# Changing a minibinder against a DUF192 protein

Our target is a bacterial DUF192 domain-containing protein.

Target sequence: MNFFQTFLLLWLVGPLLQAGGLAKLTIGDHALVVELATEPQEQVNGLMNRASLNADHGMLFIFPQPKQAYFWMHNTSIPLDVAFLDPDGTILEILPLVPFEEKRVVSKSSQVAYAIETNRDWFASRNIKAGDQVKGLPRN

Starting binder: MKTYEVKLSKAVEFLKKLGIENVEEDGKVFAIAVSDLDEELEEELVELVAEAGEDPEELRELFENDPYGSLTGEVKEDEDGELVVTFYLDPIEH

Modelled complex:
């Protein structure tokens, strides 16, 4: 009985939860495949203890309510950037994250509803800047 | 950012009640969702903080005002080899 229920749930949410909850985001003509971090433990873990991140992959943090965001690079060896987004999916700012740096990177805005981590320079090399719109964001 | 420091030995049973185990490791981090705390667990954390000599007022404010909030816990070894857990009242994202 429970075994059948488990299979049914996997089928119903498969596209959204396959491979640990992936989504595809689009910014202008550029695609990014993101792992979703929605639960507090996922958001604390982030990309810690990862040796690498595929070039067009990232992590999308989804906050239950807009907030001021505090980010660090505890146990994180991958050079990253973070984009902070308002509730409409507009990029508010993009900041570098230095490997192993535990000093917090803090958003200027208290209206951060999403954050996106990418490999260092992913945004800049694509001329993506504050004011640009991210498409494909899951509803909060 | 408000933080509270507590000897890990004093917090282990509390964390176990939340399903947070394997915390006796320098560098371990974890999250505590406010929504996972009932009134007894909220008071238990307040008591842990107070027994450590800290003023728990901002912790009580978090519990009252932010049911969608969370705390970040970080375990670090101090200079004497004792494990200390720091609770950050503003969650730190990766």
């Amino acid at each position: 009985m429970n075994f059948f229920q488990t299979f049914l749930l996997l089928w119903l949410v498969g596209p959204l939860l396959q491979a640990g909850g992936l989504a595809k985001l689009t910014i202008g003509d550029h695609a990014l495949v993101v792992e979703l971090a929605t639960e507090p433990q996922e958001q604390v873990n982030g990309l810690m203890n990862r040796a690498s991140l595929n070039a067009d992959h990232g992590m999308l943090f989804i906050f239950p309510q807009p907030k001021q965001a505090y980010f660090w690079m505890h146990n994180t060896s991958i050079p990253l950037d973070v984009a902070f987004l308002d509730p409409d999916g507009t990029i508010l700012e993009i900041l570098p994250l230095v490997p192993f740096e535990e000093k917090r990177v803090v958003s200027k805005s208290s209206q951060v509803a999403y954050a996106i981590e990418t490999n260092r320079d992913w945004f800049a090399s694509r001329n993506i800047k504050a004011g640009d719109q991210v498409k494909g964001l899951p509803r909060n | 950012m408000k933080t509270y420091e507590v000897k890990l030995s004093k917090a282990v049973e509390f964390l176990k009640k939340l399903g947070i185990e394997n915390v006796e490791e320098d560098g371990k981090v974890f999250a505590i969702a406010v929504s996972d705390l009932d009134e007894e667990l909220e008071e238990e954390l307040v008591e842990l903080v107070a027994e450590a000599g800290e003023d728990p007022e901002e912790l009580r404010e978090l519990f009252e005002n932010d049911p969608y909030g969370s705390l970040t816990g970080e375990v670090k070894e101090d200079e004497d080899g004792e494990l200390v857990v720091t609770f950050y009242l503003d969650p730190i994202e990766h």

Every structure and outcome here is computed rather than measured, with the effect of each change inferred from a predicted interface.

## I92→W

Let's begin in the binder's tail, where I92 rests against the target's W72 and R104. With tryptophan in its place, the binder is predicted to underperform the parent, our best design so far. The mutant cannot be placed reliably on the target, perhaps because a broad, rigid ring needs more room than isoleucine.

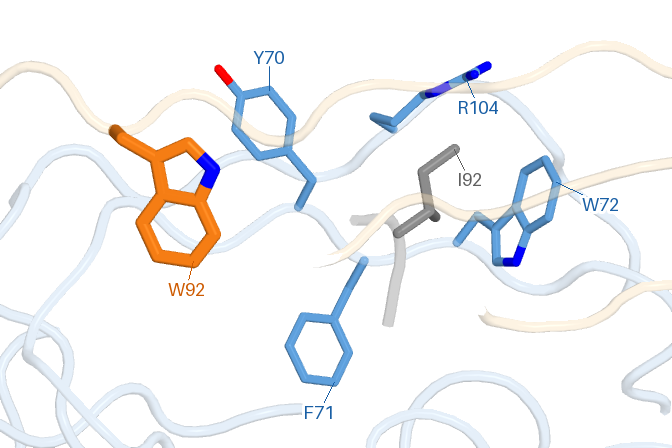
I92→W laid onto the parent's pose, with the old side chain gray, the new one orange, and target residues Y70, F71, W72 and R104 blue. Here and below, any dashes link polar atoms that lie close in one sampled model; the text goes by what most predictions agree on, which may be fewer bonds.

## V29→N + I92→F + E93→W

Alongside I92, we change the binder's V29, a strand residue touching target V44, M48 and H74, and its E93. That glutamate lies against target F61, F63 and F71, forms a salt bridge with K67, and pairs its backbone with Y70 and W72.

This mutant is predicted to bind worse, and its position is uncertain. A polar group in a greasy patch, added bulk or the missing salt bridge could each contribute.

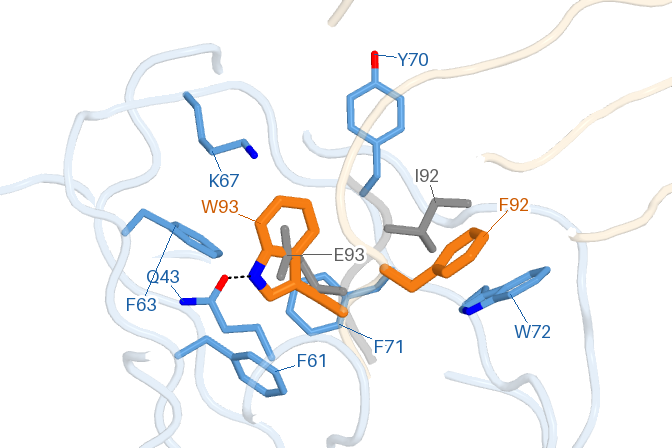
E93→W and I92→F, with target F61, F63, K67, F71 and W72.

## V29→A + H94→F

Here we shorten V29 and replace the binder's last residue. H94 contacts target G46, L47, M48 and T76, hydrogen-bonds to T76 and E117, and makes a backbone hydrogen bond with Q43.

Grafting these changes onto the parent loosens its predicted grip, leaving no dependable arrangement. Alanine offers less packing surface and phenylalanine has no side-chain hydrogen bonds to give, so either might be responsible.

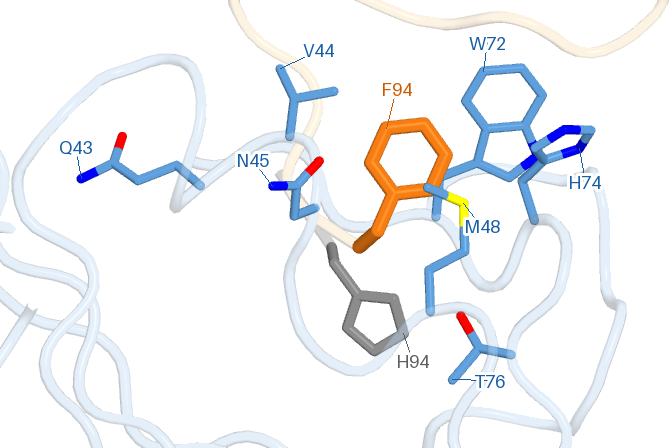
H94→F, with target Q43, M48, W72 and T76.

## E93→K

Now we reverse the charge of binder E93, the salt-bridge partner of target K67. For this mutant, predicted binding is lower, and no clear binding mode emerges. A plausible reason is that attraction to K67 becomes repulsion.

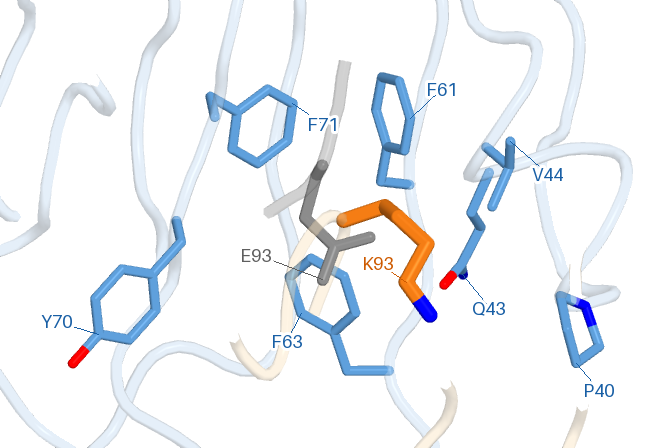
E93→K, with target Q43, F61, F63 and F71.

## I92→E + H94→R

These changes put charges at binder I92, beside target W72 and R104, and at H94, beside T76 and E117. The prediction is that the pair is probably looser than the parent.

Each new charge has an opposite one nearby, yet the complex is poorly defined. Stripping water from charged groups may cost more than pairing them returns.

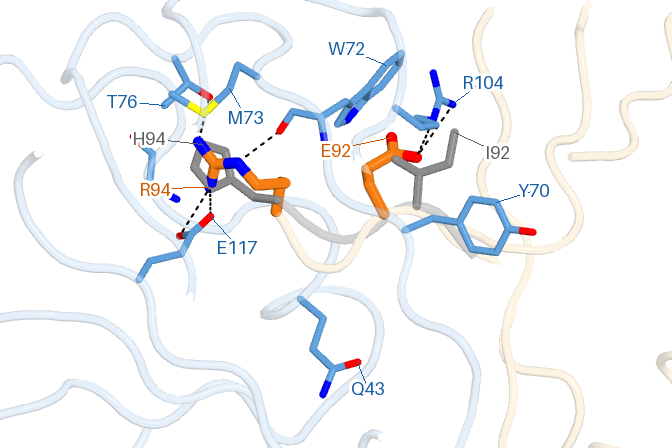
H94→R and I92→E, with target W72, T76, R104 and E117.

## M1→N + E93→Q + H94→Y

The binder's M1 leans on target Y70, while E93 and H94 hold the bonds to K67, T76 and E117. With all three replaced, the binder appears to underperform the parent in the prediction, and its placement is unresolved. Glutamine gives up the salt bridge and tyrosine enlarges the tail, but we cannot separate their effects from asparagine's.

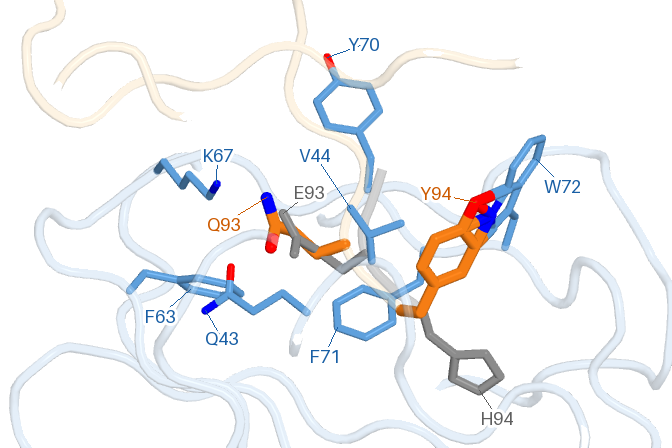
H94→Y and E93→Q, with target Q43, F63, K67 and W72.

## Y88→I

Binder Y88 sits on a strand and lies against target R104. The isoleucine mutant is expected to bind worse, and it finds no convincing position. Tyrosine offers arginine a flat aromatic face and a hydroxyl; isoleucine has neither, which may explain the loss.

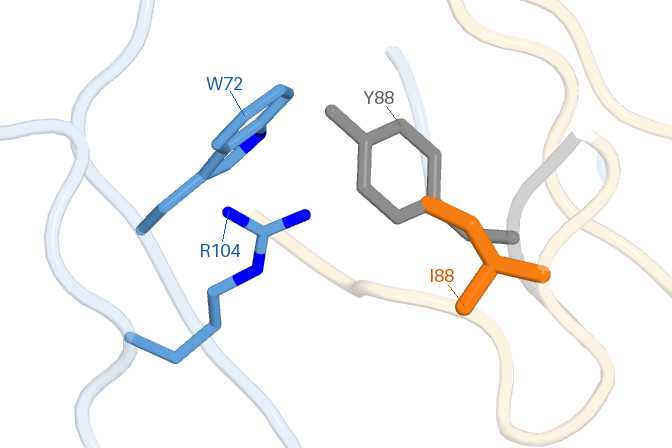
Y88→I, with target W72 and R104.

## Y68→F

Next we remove the hydroxyl from Y68, a binder loop residue touching target P64. This leaves the predicted grip essentially unchanged. Phenylalanine still meets the proline, suggesting that the ring is enough for this contact. We keep the parent, with its tyrosine.

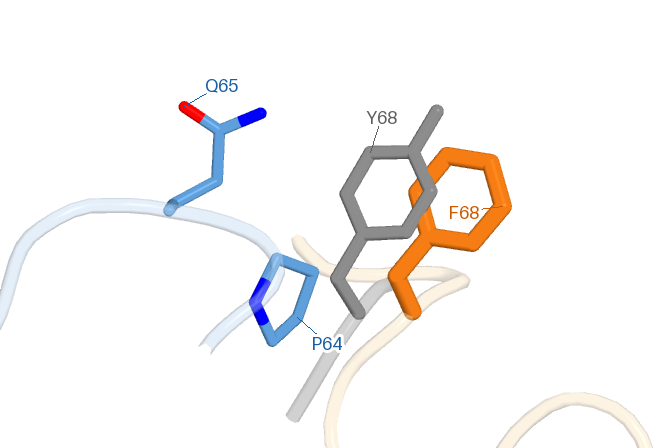
Y68→F, with target P64 and Q65.

## H94→T

We return to binder H94, which reaches target G46, L47, M48, T76 and E117, and try threonine. For this change, predicted binding is far higher, and the mutant becomes our parent.

T94 keeps the backbone bond to Q43 and the contact with M48. It gives up T76 and E117, but hydrogen-bonds to the backbone of V44 and both packs against and hydrogen-bonds to W72. Binder I92 also gains target Y70 and F71, while binder Y88 slips away from R104. A smaller last residue seems to let the tail settle more comfortably.

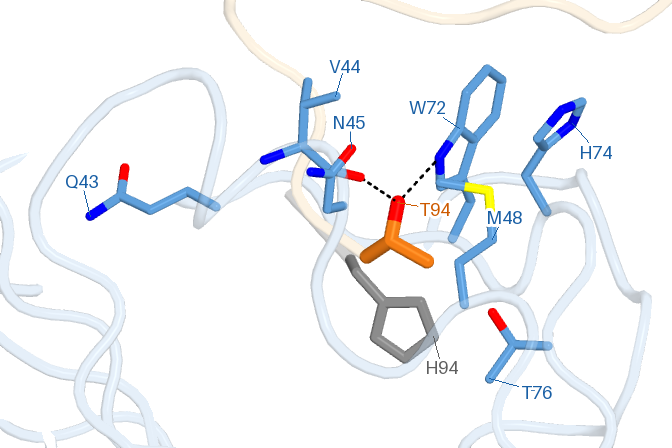
H94→T, with target Q43, V44, M48, W72 and T76.

## V29→L + I92→V

In this parent, binder V29 touches target M48, W72 and H74, and binder I92 touches Y70, F71, W72 and R104. We add a carbon to one and take a carbon from the other.

The mutant is probably far looser than the parent, according to the prediction, and has no reliable fit. Both residues remain hydrophobic, so shape may matter closely at one or both sites.

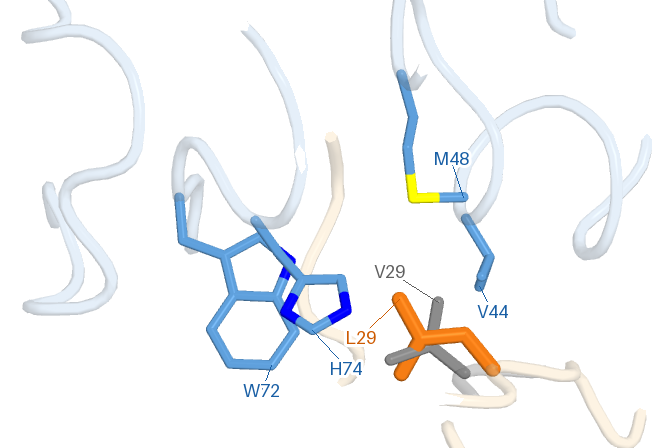
V29→L, with target V44, M48, W72 and H74.

## M1→Q + E74→M

Binder M1 contacts target Y70. Binder E74, on a strand, lies against target W72 and close to the similarly charged E102. With glutamine and methionine in place, the binder is predicted to outbind the parent, and we carry both forward.

Q1 retains Y70, while M74 touches target W72 and now H74 too. Trading repulsion for nonpolar packing is an appealing explanation, although neither change is tested alone.

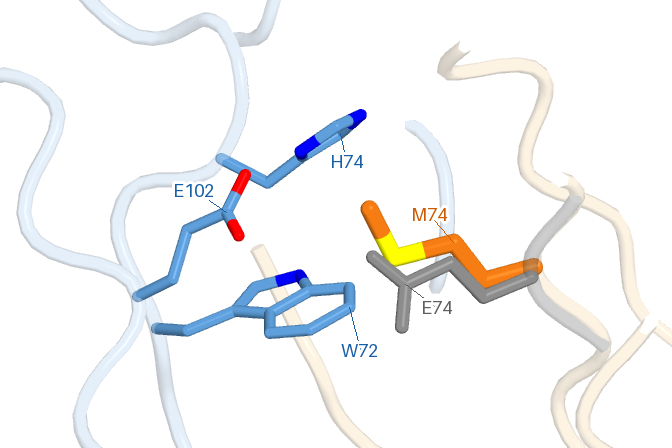
E74→M, with target W72, H74 and E102.

## V29→A + A33→L + E93→Y

Binder V29 now meets target V44, M48 and H74, and A33, on the same strand, only grazes P40. Binder E93 still sits among the target's phenylalanines, paired with K67.

This mutant is predicted to bind far worse, with no trustworthy placement. Lost packing at 29, crowding at 33 and altered chemistry at 93 are all candidates.

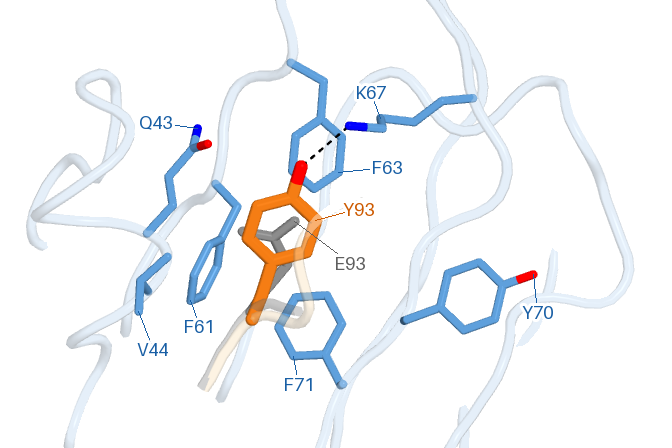
E93→Y, with target F61, F63, K67 and F71.

## V29→A + E93→Y

Suppose we make the same changes to binder V29 and E93, beside target M48 and K67 respectively, but leave A33 alone. Grafting this pair onto the parent greatly loosens its predicted grip, and the complex is again ill defined. So the leucine is not needed for the drop, though we cannot divide it between the other two changes.

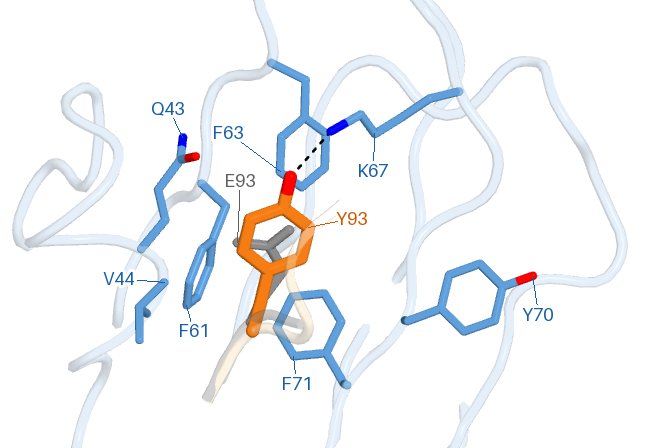
E93→Y, with target Q43, F61, F63 and K67.

## T94→G

Glycine removes the side chain of binder T94, which packs against target M48 and W72 and hydrogen-bonds to W72 and the V44 backbone. For this mutant, predicted binding is about steady, so we stay with threonine.

G94 retains only the backbone bond to Q43, and binder M74 loses target H74. That so much can go suggests threonine's earlier advantage came largely from removing the histidine.

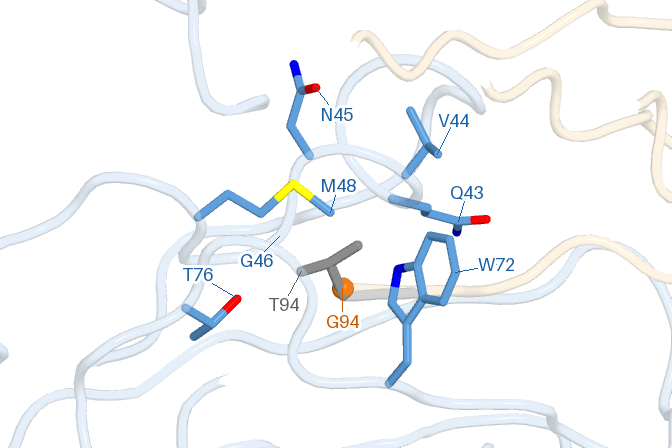
T94→G, with target Q43, V44, M48 and W72.

## E21→K + E93→Y

Binder E21 is a loop residue with no persistent target contact; we change it together with E93, the partner of target K67. The prediction puts this mutant as probably far looser than the parent, without a well-defined position. The lost salt bridge or the shift toward positive charge could matter, but the contacts cannot tell us.

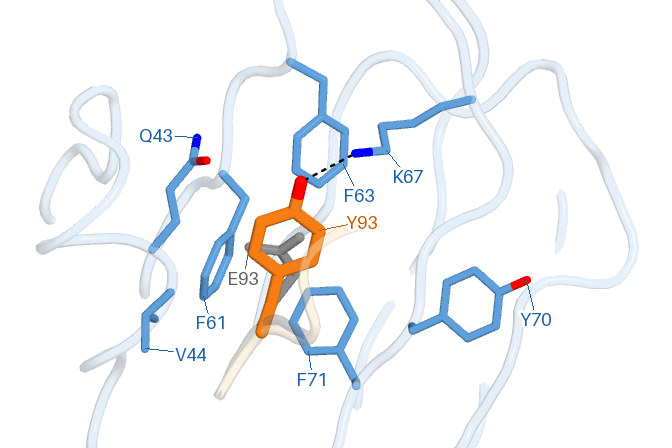
E93→Y, with target F61, F63, F71 and K67.

## E93→L + T94→H

Here leucine replaces binder E93, beside target K67 and the phenylalanines, and histidine replaces T94, beside M48 and W72. With these in place, the binder is predicted to underperform the parent by a wide margin.

Yet we do get a defined complex. L93 touches target Q43, F61, F63 and F71 and keeps its backbone pairing, but has no bond to K67. H94 contacts V44, N45, G46, M48, W72 and H74 and makes hydrogen bonds there, while binder V29 loses M48. Histidine's return may undo the earlier gain, though leucine could contribute. Added contacts need not mean a better prediction.

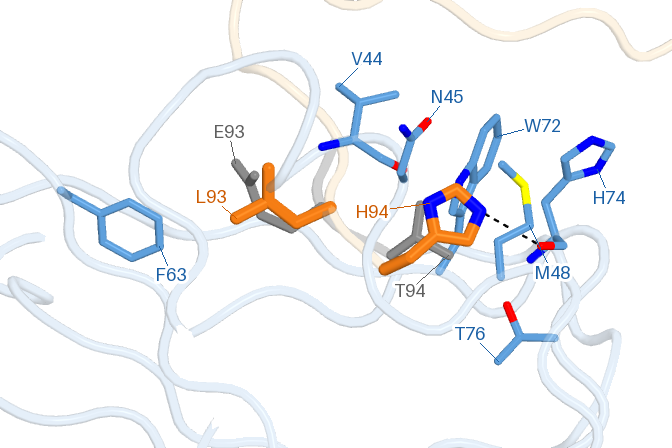
T94→H and E93→L, with target V44, M48, F63, W72 and H74.

## E42→Q + A50→E + E93→Y

Binder E42 and A50 lie on a helix, and neither touches the target consistently. We change them along with E93, which holds the salt bridge to target K67. This mutant is predicted to bind better, and all three changes are kept.

Q42 and E50 make no lasting target contacts either. Y93 lies against target Q43, F61, F63, K67 and F71, hydrogen-bonds to K67, and preserves the backbone pairing with Y70 and W72. Binder Y88 gains a hydrogen bond to R104.

Tyrosine plausibly suits an aromatic pocket edged by lysine. But the other mutants carrying it fare far worse, so its value seems to depend on the accompanying changes, in a way the contacts do not explain.

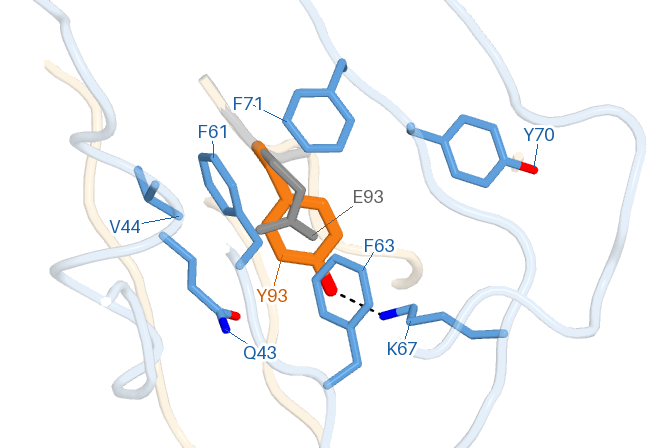
E93→Y, with target Q43, F61, F63, K67 and F71.

## What this target wants

That mutant is our best overall, with a confidently modelled interface and far better predicted binding than the start. It carries M1→Q, E42→Q, A50→E, E74→M, E93→Y and H94→T.

Final binder: QKTYEVKLSKAVEFLKKLGIENVEEDGKVFAIAVSDLDEELQEELVELVEEAGEDPEELRELFENDPYGSLTGMVKEDEDGELVVTFYLDPIYT

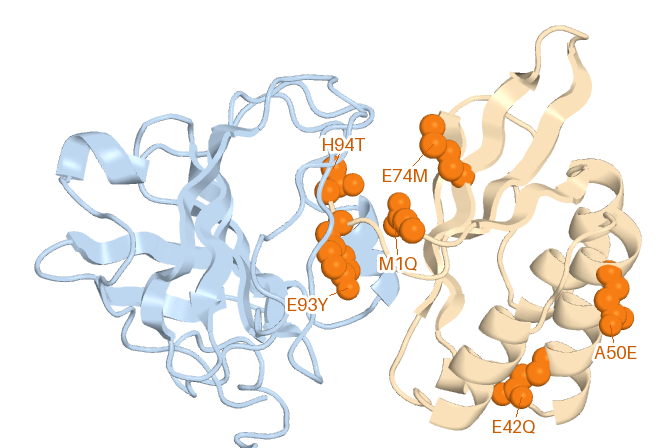
The whole final complex, with the target pale blue, the binder pale orange, and side chains that differ from the start as orange spheres.

The predictions favor a binder tail that pairs its backbone with target Q43, Y70 and W72. At binder position 92, they favor isoleucine against target F71, W72 and R104. At 93, they favor a residue that meets the phenylalanines and bonds to K67: glutamate, or tyrosine in the right sequence context. At 94, they favor something small, with threonine and glycine about equal.

On the binder's strands, the favored design keeps G27 and A31 for backbone bonds to target H74 and Q41, valine at 29 against V44 and M48, and tyrosine at 88 against R104. Methionine at 74 appears to suit target W72 and H74. In the binder's loop at 68, either tyrosine or phenylalanine serves against target P64.

The predictions argue against tryptophan at binder position 92, lysine at 93, isoleucine at 88 and bulky residues at 94. They also suggest caution in replacing V29, although it is only ever changed in combination.